# Shaping a minibinder for a mycobacterial cellulose binding domain

The target is a cellulose binding domain-containing protein from Mycobacterium, and the sequence used here may be a single domain of it.

Target sequence: MISQWNTGFVANYEIANTGSTALDGWKLEFDLPADESVTRAWSSKLSKTGTHYVLTPESYNTTIAPGSSVTVGFQAAQTSTYSAPANCQLNGESCGDGPAPTASVRH

The site lies mostly on β-strands, where exposed tryptophans sit among small and polar side chains, with an arginine and a loop tyrosine alongside. The binder is a 91-residue miniprotein that meets this surface with its own strands.

Starting binder sequence: GKLIVIRYDKDDKDFIIEILIDGKVVVVFFFHVEDDGKIKSFVSINKLDEDEKDALEEAIELVKQYFEENADDDDEELLEYIIDFLRKQLN

In silico complex, binder last:
Amino acid sequence: MISQWNTGFVANYEIANTGSTALDGWKLEFDLPADESVTRAWSSKLSKTGTHYVLTPESYNTTIAPGSSVTVGFQAAQTSTYSAPANCQLNGESCGDGPAPTASVRH
Amino acid sequence: GKLIVIRYDKDDKDFIIEILIDGKVVVVFFFHVEDDGKIKSFVSINKLDEDEKDALEEAIELVKQYFEENADDDDEELLEYIIDFLRKQLN
């Protein structure tokens, strides 16, 4: 889910484990254009290289049990026209919008 | 335990409430005031459990105290909006 205004936006993602075994460790990646930047993240550790952002687990949400999920999110500033986060990947795989066999990201 | 963190960035016109239980962020409320005075709101989860609702009741009182200590005349509509929004989450 994204809520957007003239100078920024907030984004919320649900990382769901739809598989039958625990998901141990997750990494959520995405790109923002140079005129956007993450200013705060919650329920995750944030790192950045240029325009590429990585969210990794806190100590309490590293493992996602089968049928469970973790909610993460961030606030971003923008200095120009809004562009949604692009190139979403979860553990190196493209983020999905539909039913996923093992894990998916909803937004 | 329960921790309620309130941040108001007057330059960016962002008001943020984080509720933590046992060191974990369980819900985030975000409010932004646009240039025309309209308020955008966001909540990070769809439903709260009983412990989260108890913490939210405490957060409502802390938000009121925060505005009494830190607000100017322009903030009254934001306060009313936030309190109404938070109370709706208790239902």
């Amino acid at each position: 889910m994204i809520s957007q205004w003239n100078t920024g936006f907030v984004a919320n993602y649900e990382i769901a484990n739809t598989g039958s075994t625990a998901l141990d460790g997750w990494k959520l990646e995405f790109d923002l254009p140079a005129d956007e930047s993450v200013t705060r993240a919650w329920s995750s550790k944030l790192s950045k290289t240029g325009t590429h952002y990585v969210l990794t687990p806190e100590s309490y949400n590293t493992t996602i049990a089968p049928g469970s999920s973790v909610t993460v999110g961030f606030q971003a500033a923008q200095t120009s026209t809004y562009s949604a986060p692009a190139n979403c990947q979860l553990n190196g795989e493209s983020c999905g919008d539909g039913p996923a066999p093992t894990a998916s990201v909803r937004h | 335990g329960k921790l309620i963190v309130i941040r108001y960035d007057k330059d960016d016109k962002d008001f943020i409430i984080e509720i933590l239980i046992d060191g974990k962020v369980v819900v985030v409320f975000f409010f932004h005031v646009e240039d025309d005075g309209k308020i955008k709101s966001f909540v990070s989860i769809n439903k709260l459990d009983e412990d989260e609702k108890d913490a939210l009741e405490e957060a409502i009182e802390l938000v009121k105290q925060y505005f009494e200590e830190n607000a100017d005349d322009d903030d009254e509509e934001l306060l009313e909006y936030i309190i109404d929004f938070l109370r709706k989450q208790l239902n």

All structures, and whether each mutation helps or hurts binding, are computed predictions that no measurement has confirmed. Each trial mutates the current lead, the best binder so far, and is compared with it.

## Binder strand 4 and the target's N-terminal strands

Binder Ser41, on strand 4, only grazes target Ser3. What does p.Ser41Ala do?

Prediction: The mutant scores below the starting design and is dropped. The model cannot place it reliably on the target. The serine hydroxyl may matter, but so faint a contact does not explain the result.

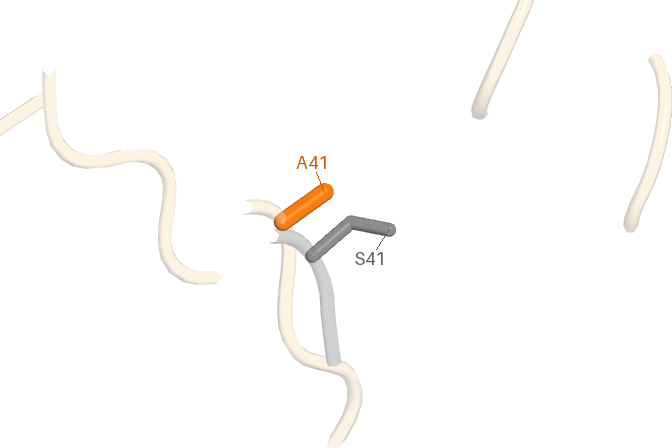
The site of p.Ser41Ala, with no target residue near enough to draw; close-ups show the old side chain in gray, the new one in orange and target residues in blue. Dashes in these pictures mark polar contacts in a single prediction; the text follows the consensus of the predictions, so the two can differ.

Binder Phe42 rests against target Met1, Ser3, Val10 and Asn12, while Asn46, farther along strand 4, has no lasting target contact. How does p.Phe42Leu fare together with p.Asn46Gln?

Prediction: The pair is computed to be unfavorable and is not kept. No dependable complex emerges, and this trial alone cannot assign the loss to either mutation.

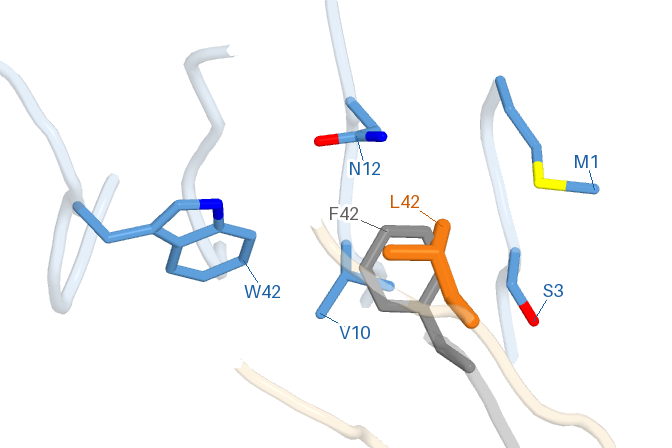
The p.Phe42Leu site with target Met1, Ser3, Val10, Asn12 and Trp42.

What if that same binder ring, lying over target Met1 and Val10, gives way to an amide through p.Phe42Asn?

Prediction: This design is less likely to bind, by the model, and the starting design remains the current lead. Its placement is uncertain, but a small polar group is probably a poor cover for the target's methionine and valine.

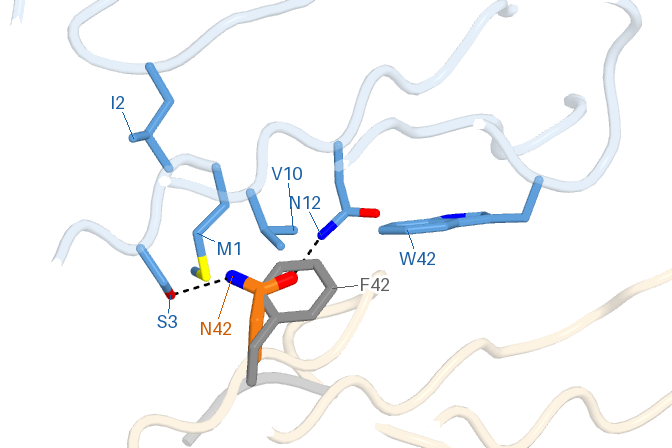
The p.Phe42Asn site with target Met1, Ile2, Ser3, Val10, Asn12 and Trp42.

Binder Asn46 has no regular partner on the target. What comes of p.Asn46Gln alone?

Prediction: It is predicted to improve binding and joins the current lead. Gln46, longer by a methylene, has no regular partner either. Elsewhere, binder Phe42 reaches target Ile2, binder Val43 makes a backbone hydrogen bond to target Asn12, and binder Ser44 hydrogen-bonds to target Trp42. The benefit may be indirect, through a better seating of strand 4.

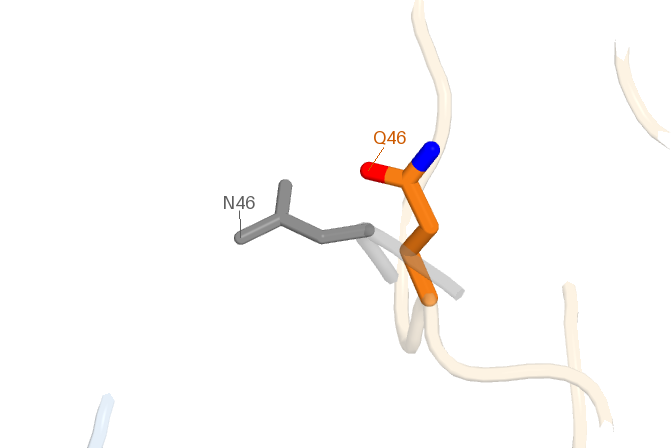
The p.Asn46Gln site, with the old binder laid onto the new pose and no target residue near enough to draw.

## Positions facing target Gln75, Arg40 and Gln4

In the current lead, Ile16 on strand 2 just brushes target Gln75. What is the effect of p.Ile16Leu?

Prediction: The mutant comes out behind and is set aside, with no trustworthy bound arrangement. Leucine moves the side-chain branch away from the backbone, which may not suit this version of the binder, though the contacts offer no clear cause.

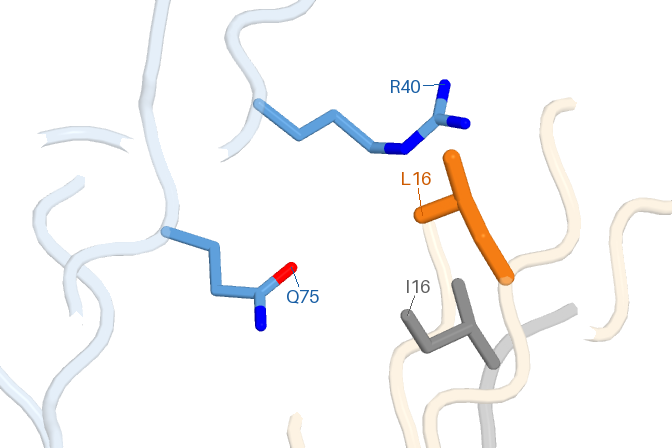
The p.Ile16Leu site with target Arg40 and Gln75.

Binder Arg7, on strand 1, lies near the similarly charged target Arg40. On binder strand 4, Lys40 hydrogen-bonds to the backbone of target Gln4, and Val43 has its backbone bond to target Asn12. What happens with p.Arg7Lys, p.Lys40Tyr and p.Val43Ala together?

Prediction: The combination is predicted to impair binding and is discarded. The model finds no convincing fit. Lysine keeps the positive charge at position 7, and alanine favors strands less than valine does, but no single mutation can be blamed.

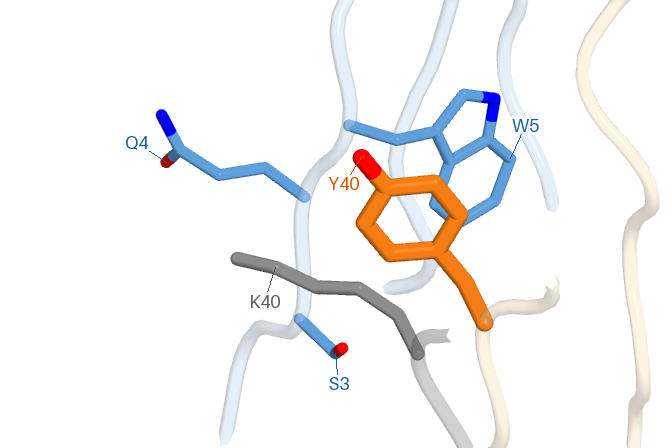
The p.Lys40Tyr site with target Ser3, Gln4 and Trp5.

Binder Tyr8, on strand 1, makes no consistent target contact, and binder Lys40 still bonds to the backbone of target Gln4. How do p.Tyr8Ile and p.Lys40Phe fare?

Prediction: This design scores above the current lead and replaces it. Binder Phe40 lies against target Gln4 and Trp5, while Ile8 stays out of the interface. Binder Asp9 gains a salt bridge with target Arg40 as binder Glu18 loses its own, and binder Arg7 is no longer close to that arginine. Binder Gln46 now hydrogen-bonds to target Ser43 and the backbone of target Thr71, though binder Phe42 leaves target Ile2. A ring beside the tryptophan and less charge repulsion could both help, but the two mutations' shares cannot be separated.

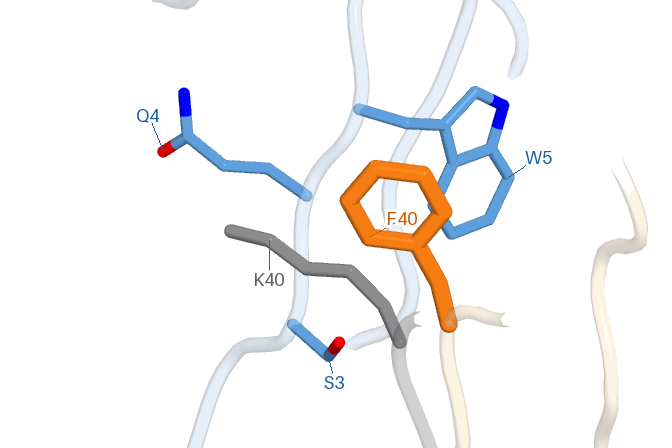
The p.Lys40Phe site with target Ser3, Gln4 and Trp5.

## Strand 4 and the loop near target Tyr60

Binder Ile45, on strand 4, makes only glancing contact with target Thr71. What does p.Ile45Asn do?

Prediction: It is computed to be unfavorable and is not carried forward. Asn45 finds no steady partner. Binder Glu34 picks up contact with target Asn6, and binder Ser44 a backbone hydrogen bond to target Asn12. However, binder Phe40 loses target Gln4, and binder Phe42 loses target Ser3 and Ala11. Removing a strand-favoring isoleucine may shift the strand at the expense of its packing.

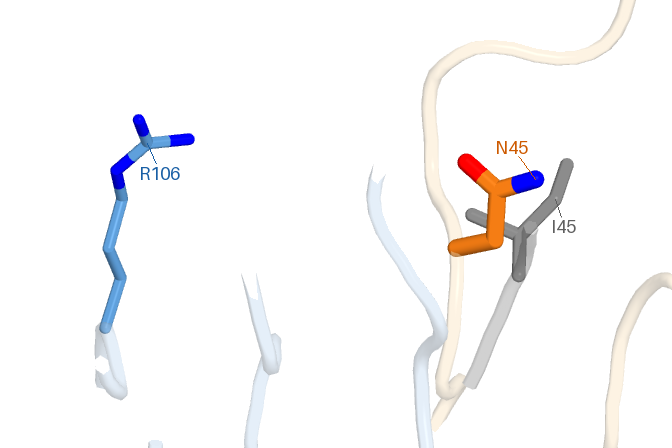
The p.Ile45Asn site with target Arg106.

Gly23, in a binder loop, lightly touches target Tyr60. What follows from giving it a side chain with p.Gly23Met?

Prediction: The mutant is far less likely to bind, by the model, and is rejected. It has no well-defined position on the target. Glycine allows backbone angles that other residues resist, so methionine may strain the loop or simply lack room.

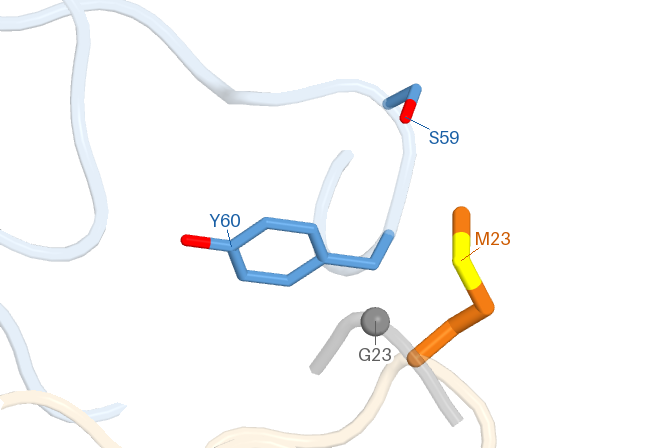
The p.Gly23Met site with target Ser59 and Tyr60.

Binder Ser41 still sits at the edge of contact with target Ser3. How does p.Ser41Thr compare?

Prediction: It scores about level with the current lead, which keeps its serine. Thr41 touches target Ser3 just as lightly. Threonine retains the hydroxyl, and its extra methyl appears to add nothing.

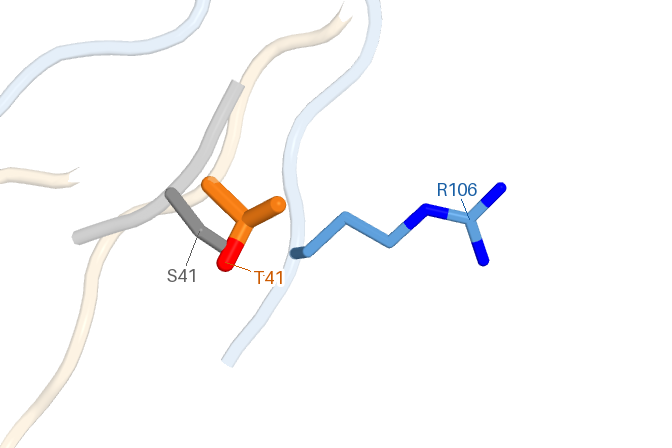
The p.Ser41Thr site with target Arg106.

## Around the target's tryptophans and Asn12

Binder Val28, on strand 3, and binder Ser44 both lean on target Trp42. Ser44 also hydrogen-bonds to target Asn12, which binder Val43 now only skims. What do p.Val28Ile, p.Val43Asn and p.Ser44Tyr do together?

Prediction: They come out behind, and none is kept. Ile28 stays on target Trp42, Asn43 has no stable contact, and Tyr44 meets target Trp42 and Thr71 while hydrogen-bonding to target Ser43. Binder Ser41 gains a backbone bond to target Ser3, but packing is lost between binder Phe42 and target Ser3 and Ala11, and between binder Gln46 and target Thr71. The bulky tyrosine may displace its neighbors, although it is not tested alone.

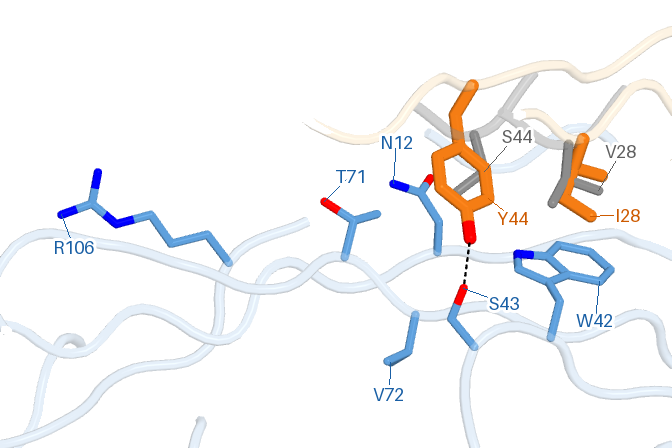
The p.Ser44Tyr and p.Val28Ile sites with target Asn12, Trp42, Ser43, Thr71, Val72 and Arg106.

Binder Phe42 now spans target Met1, Ser3, Val10, Ala11, Asn12 and Trp42. What does p.Phe42Leu do in the current lead?

Prediction: Here it is predicted to improve binding, and it is adopted. Leu42 keeps target Met1, Val10, Ala11 and Asn12. Binder Val43 regains its backbone hydrogen bond to target Asn12, while binder Ser44 loses its bond to that residue. A smaller hydrophobic group may let the backbone settle closer. The same mutation scores worse alongside p.Asn46Gln in the starting design, so its value seems to depend on having binder Ile8, Phe40 or both.

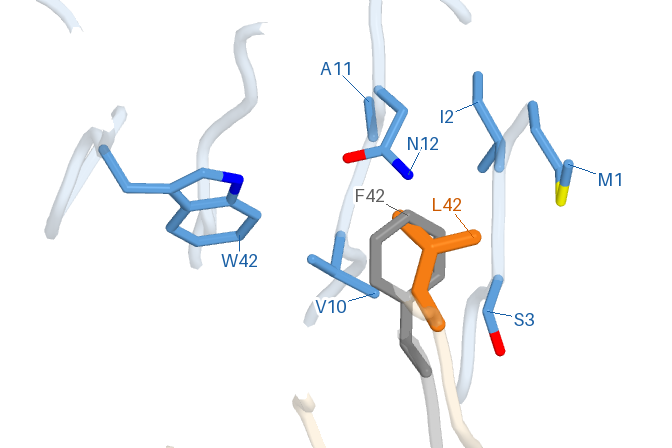
The p.Phe42Leu site with target Met1, Ile2, Ser3, Val10, Ala11, Asn12 and Trp42.

Binder Val28 and Ser44 contact target Trp42, and binder Phe40 covers target Gln4 and Trp5. What comes of p.Val28Leu, p.Phe40Ser and p.Ser44Phe?

Prediction: The design scores far below the current lead and is dropped, with no credible complex to inspect. Losing the ring beside target Trp5 and crowding target Trp42 are both plausible causes.

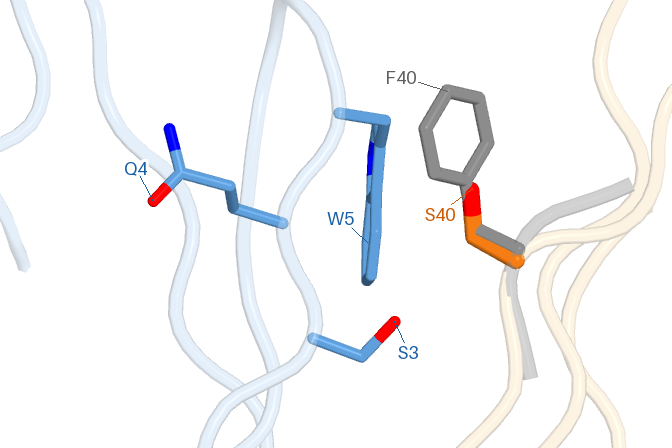
The p.Phe40Ser site with target Ser3, Gln4 and Trp5.

Binder Ile16 now lies along target Arg40. On binder strand 3, Lys24 rests on target Tyr60, and His32 both touches and hydrogen-bonds to target Trp5. How do p.Ile16Leu, p.Lys24Arg and p.His32Phe fare?

Prediction: The set is computed to be strongly unfavorable, and the current lead stands. The model settles on no reliable arrangement. Phenylalanine cannot make histidine's hydrogen bond, which may contribute, but its effect is mixed with those of the other mutations.

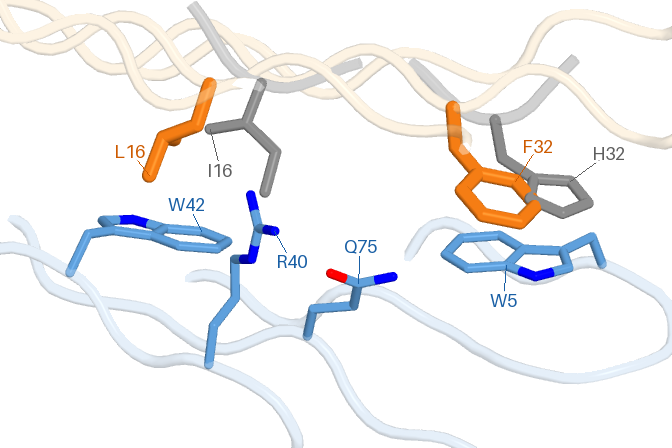
The p.Ile16Leu and p.His32Phe sites with target Trp5, Arg40, Trp42 and Gln75.

## Across the sheet: target Arg40, Tyr60 and Thr71

Binder Asp9 forms a salt bridge with target Arg40, and binder Ser41 a backbone hydrogen bond with target Ser3. Binder Gln46 sits against target Thr71 and bonds to its backbone. What happens with p.Asp9Pro, p.Ser41Pro and p.Gln46Lys?

Prediction: This variant is less likely to bind, by the model, and is not retained. Pro9 and Lys46 have no steady partners, and Pro41 scarcely reaches target Ser3. Binder Ser44 gains contact with target Thr71, but binder Ile45 loses its backbone bond there. The lost polar links probably matter together: proline has neither a charge nor a backbone NH, and lysine lacks glutamine's amide.

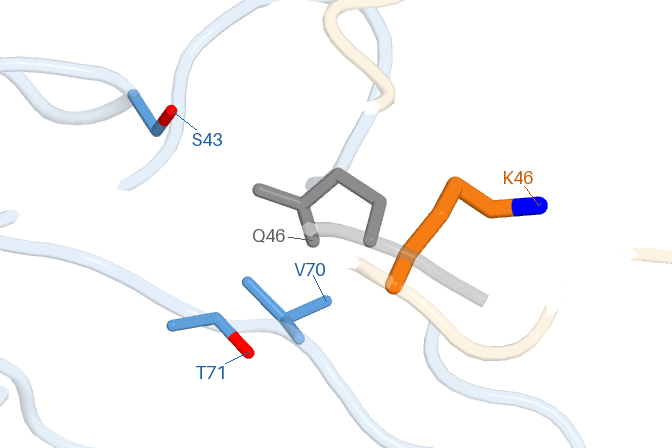
The p.Gln46Lys site with target Ser43, Val70 and Thr71.

Binder Val25, early in strand 3, is in marginal contact with target Ser43 and Tyr60. What does p.Val25Pro do?

Prediction: It comes out ahead and enters the current lead. Pro25 nestles against target Tyr60, and binder Ser44 recovers its hydrogen bond to target Asn12. Proline rings often pair well with aromatic faces, and the stiffer backbone may also help hold this contact.

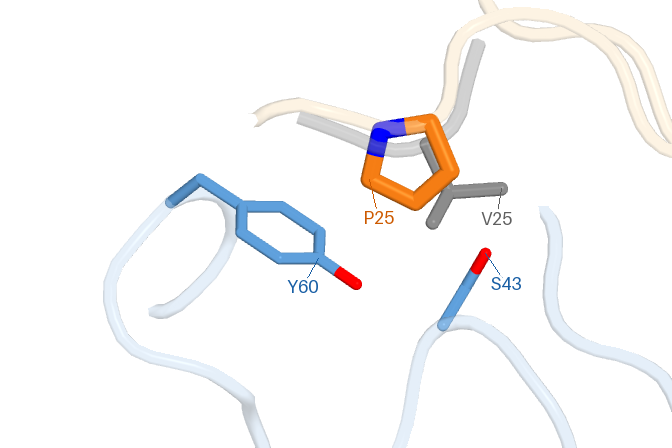
The p.Val25Pro site with target Ser43 and Tyr60.

Binder Ile16 contacts target Arg40 and Trp42, binder loop residue Lys47 touches target Ser68, and Tyr66 on binder helix 1 has no persistent target contact. What is the effect of p.Ile16Leu, p.Lys47Pro and p.Tyr66Glu?

Prediction: The design is more likely to bind, by the model, and becomes the current lead. Leu16 keeps the same partners, Pro47 meets target Ser69, and Glu66 stays off the target. Proline may steady the loop after strand 4, but the contacts do not single out a cause. Since p.Ile16Leu alone scores worse in an earlier lead, it may merely be tolerated here.

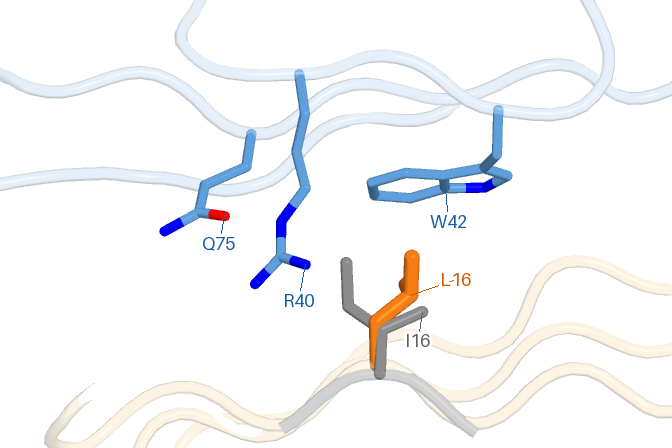
The p.Ile16Leu site with target Arg40, Trp42 and Gln75.

Binder Phe30, on strand 3, sits among target Trp5, Val10, Trp42 and Gln75, and binder Gln46 still holds target Thr71. How do p.Phe30Leu and p.Gln46Lys fare?

Prediction: They are predicted to impair binding severely and are discarded. No dependable bound structure results. Leucine may be too small to bridge the tryptophans, and lysine may forfeit the bond to target Thr71, but the trial cannot apportion the loss.

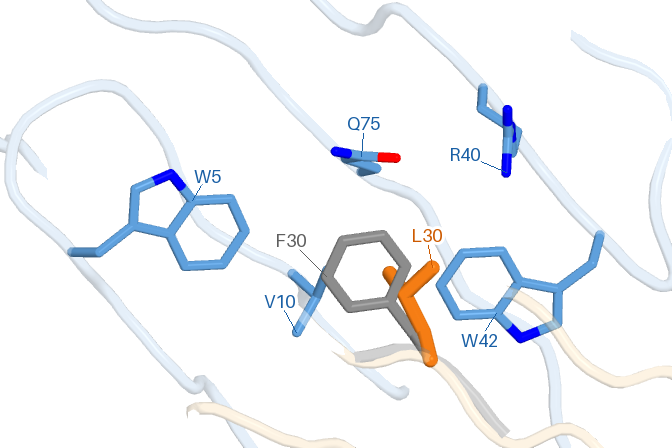
The p.Phe30Leu site with target Trp5, Val10, Arg40, Trp42 and Gln75.

## The interface as a whole

The best design carries p.Tyr8Ile, p.Ile16Leu, p.Val25Pro, p.Lys40Phe, p.Phe42Leu, p.Asn46Gln, p.Lys47Pro and p.Tyr66Glu. It scores far above the starting design, and its interface is predicted with confidence.

Final binder sequence: GKLIVIRIDKDDKDFLIEILIDGKPVVVFFFHVEDDGKIFSLVSIQPLDEDEKDALEEAIELVKQEFEENADDDDEELLEYIIDFLRKQLN

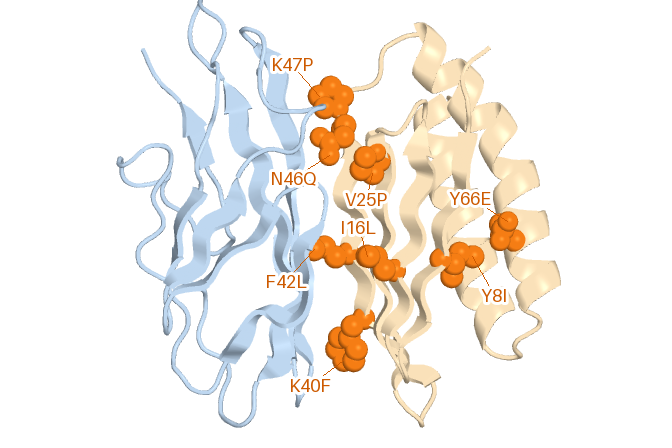
The whole final complex, with the target in pale blue, the binder in pale orange and side chains that differ from the start as orange spheres.

The predictions favor a binder sheet that covers the target's exposed rings with closely fitted side chains. Binder Phe30 bridges target Trp5 and Trp42, with binder His32 and Phe40 adding rings at the first, and Leu16 and Val28 adding aliphatic cover at the second. Binder Lys24 and Pro25 meet target Tyr60. Binder position 42 calls for a hydrophobic group over target Met1 and Val10, with leucine preferred only in the later background.

Around this core, the predictions favor an acidic binder Asp9 opposite target Arg40, and hydrogen bonds from binder Asp14 to target Gln75, from the small binder Ser44 to target Trp42, and from binder Gln46 to the backbone of target Thr71. The β-branched binder residues Val43 and Ile45 make backbone bonds to target Asn12 and Thr71, and binder Pro47 adds contact with target Ser69.

The clearest things to avoid in the binder are asparagine at 42 or 45, alanine at 41 and methionine in place of Gly23. Large aromatics at 44, lysine at 46, and replacing Phe30 or His32 or shrinking Phe40 also look unfavorable, though only from combined trials. Because the leucines at 16 and 42 each appear in both losing and winning designs, a conservative mutation is worth retesting once its surroundings change.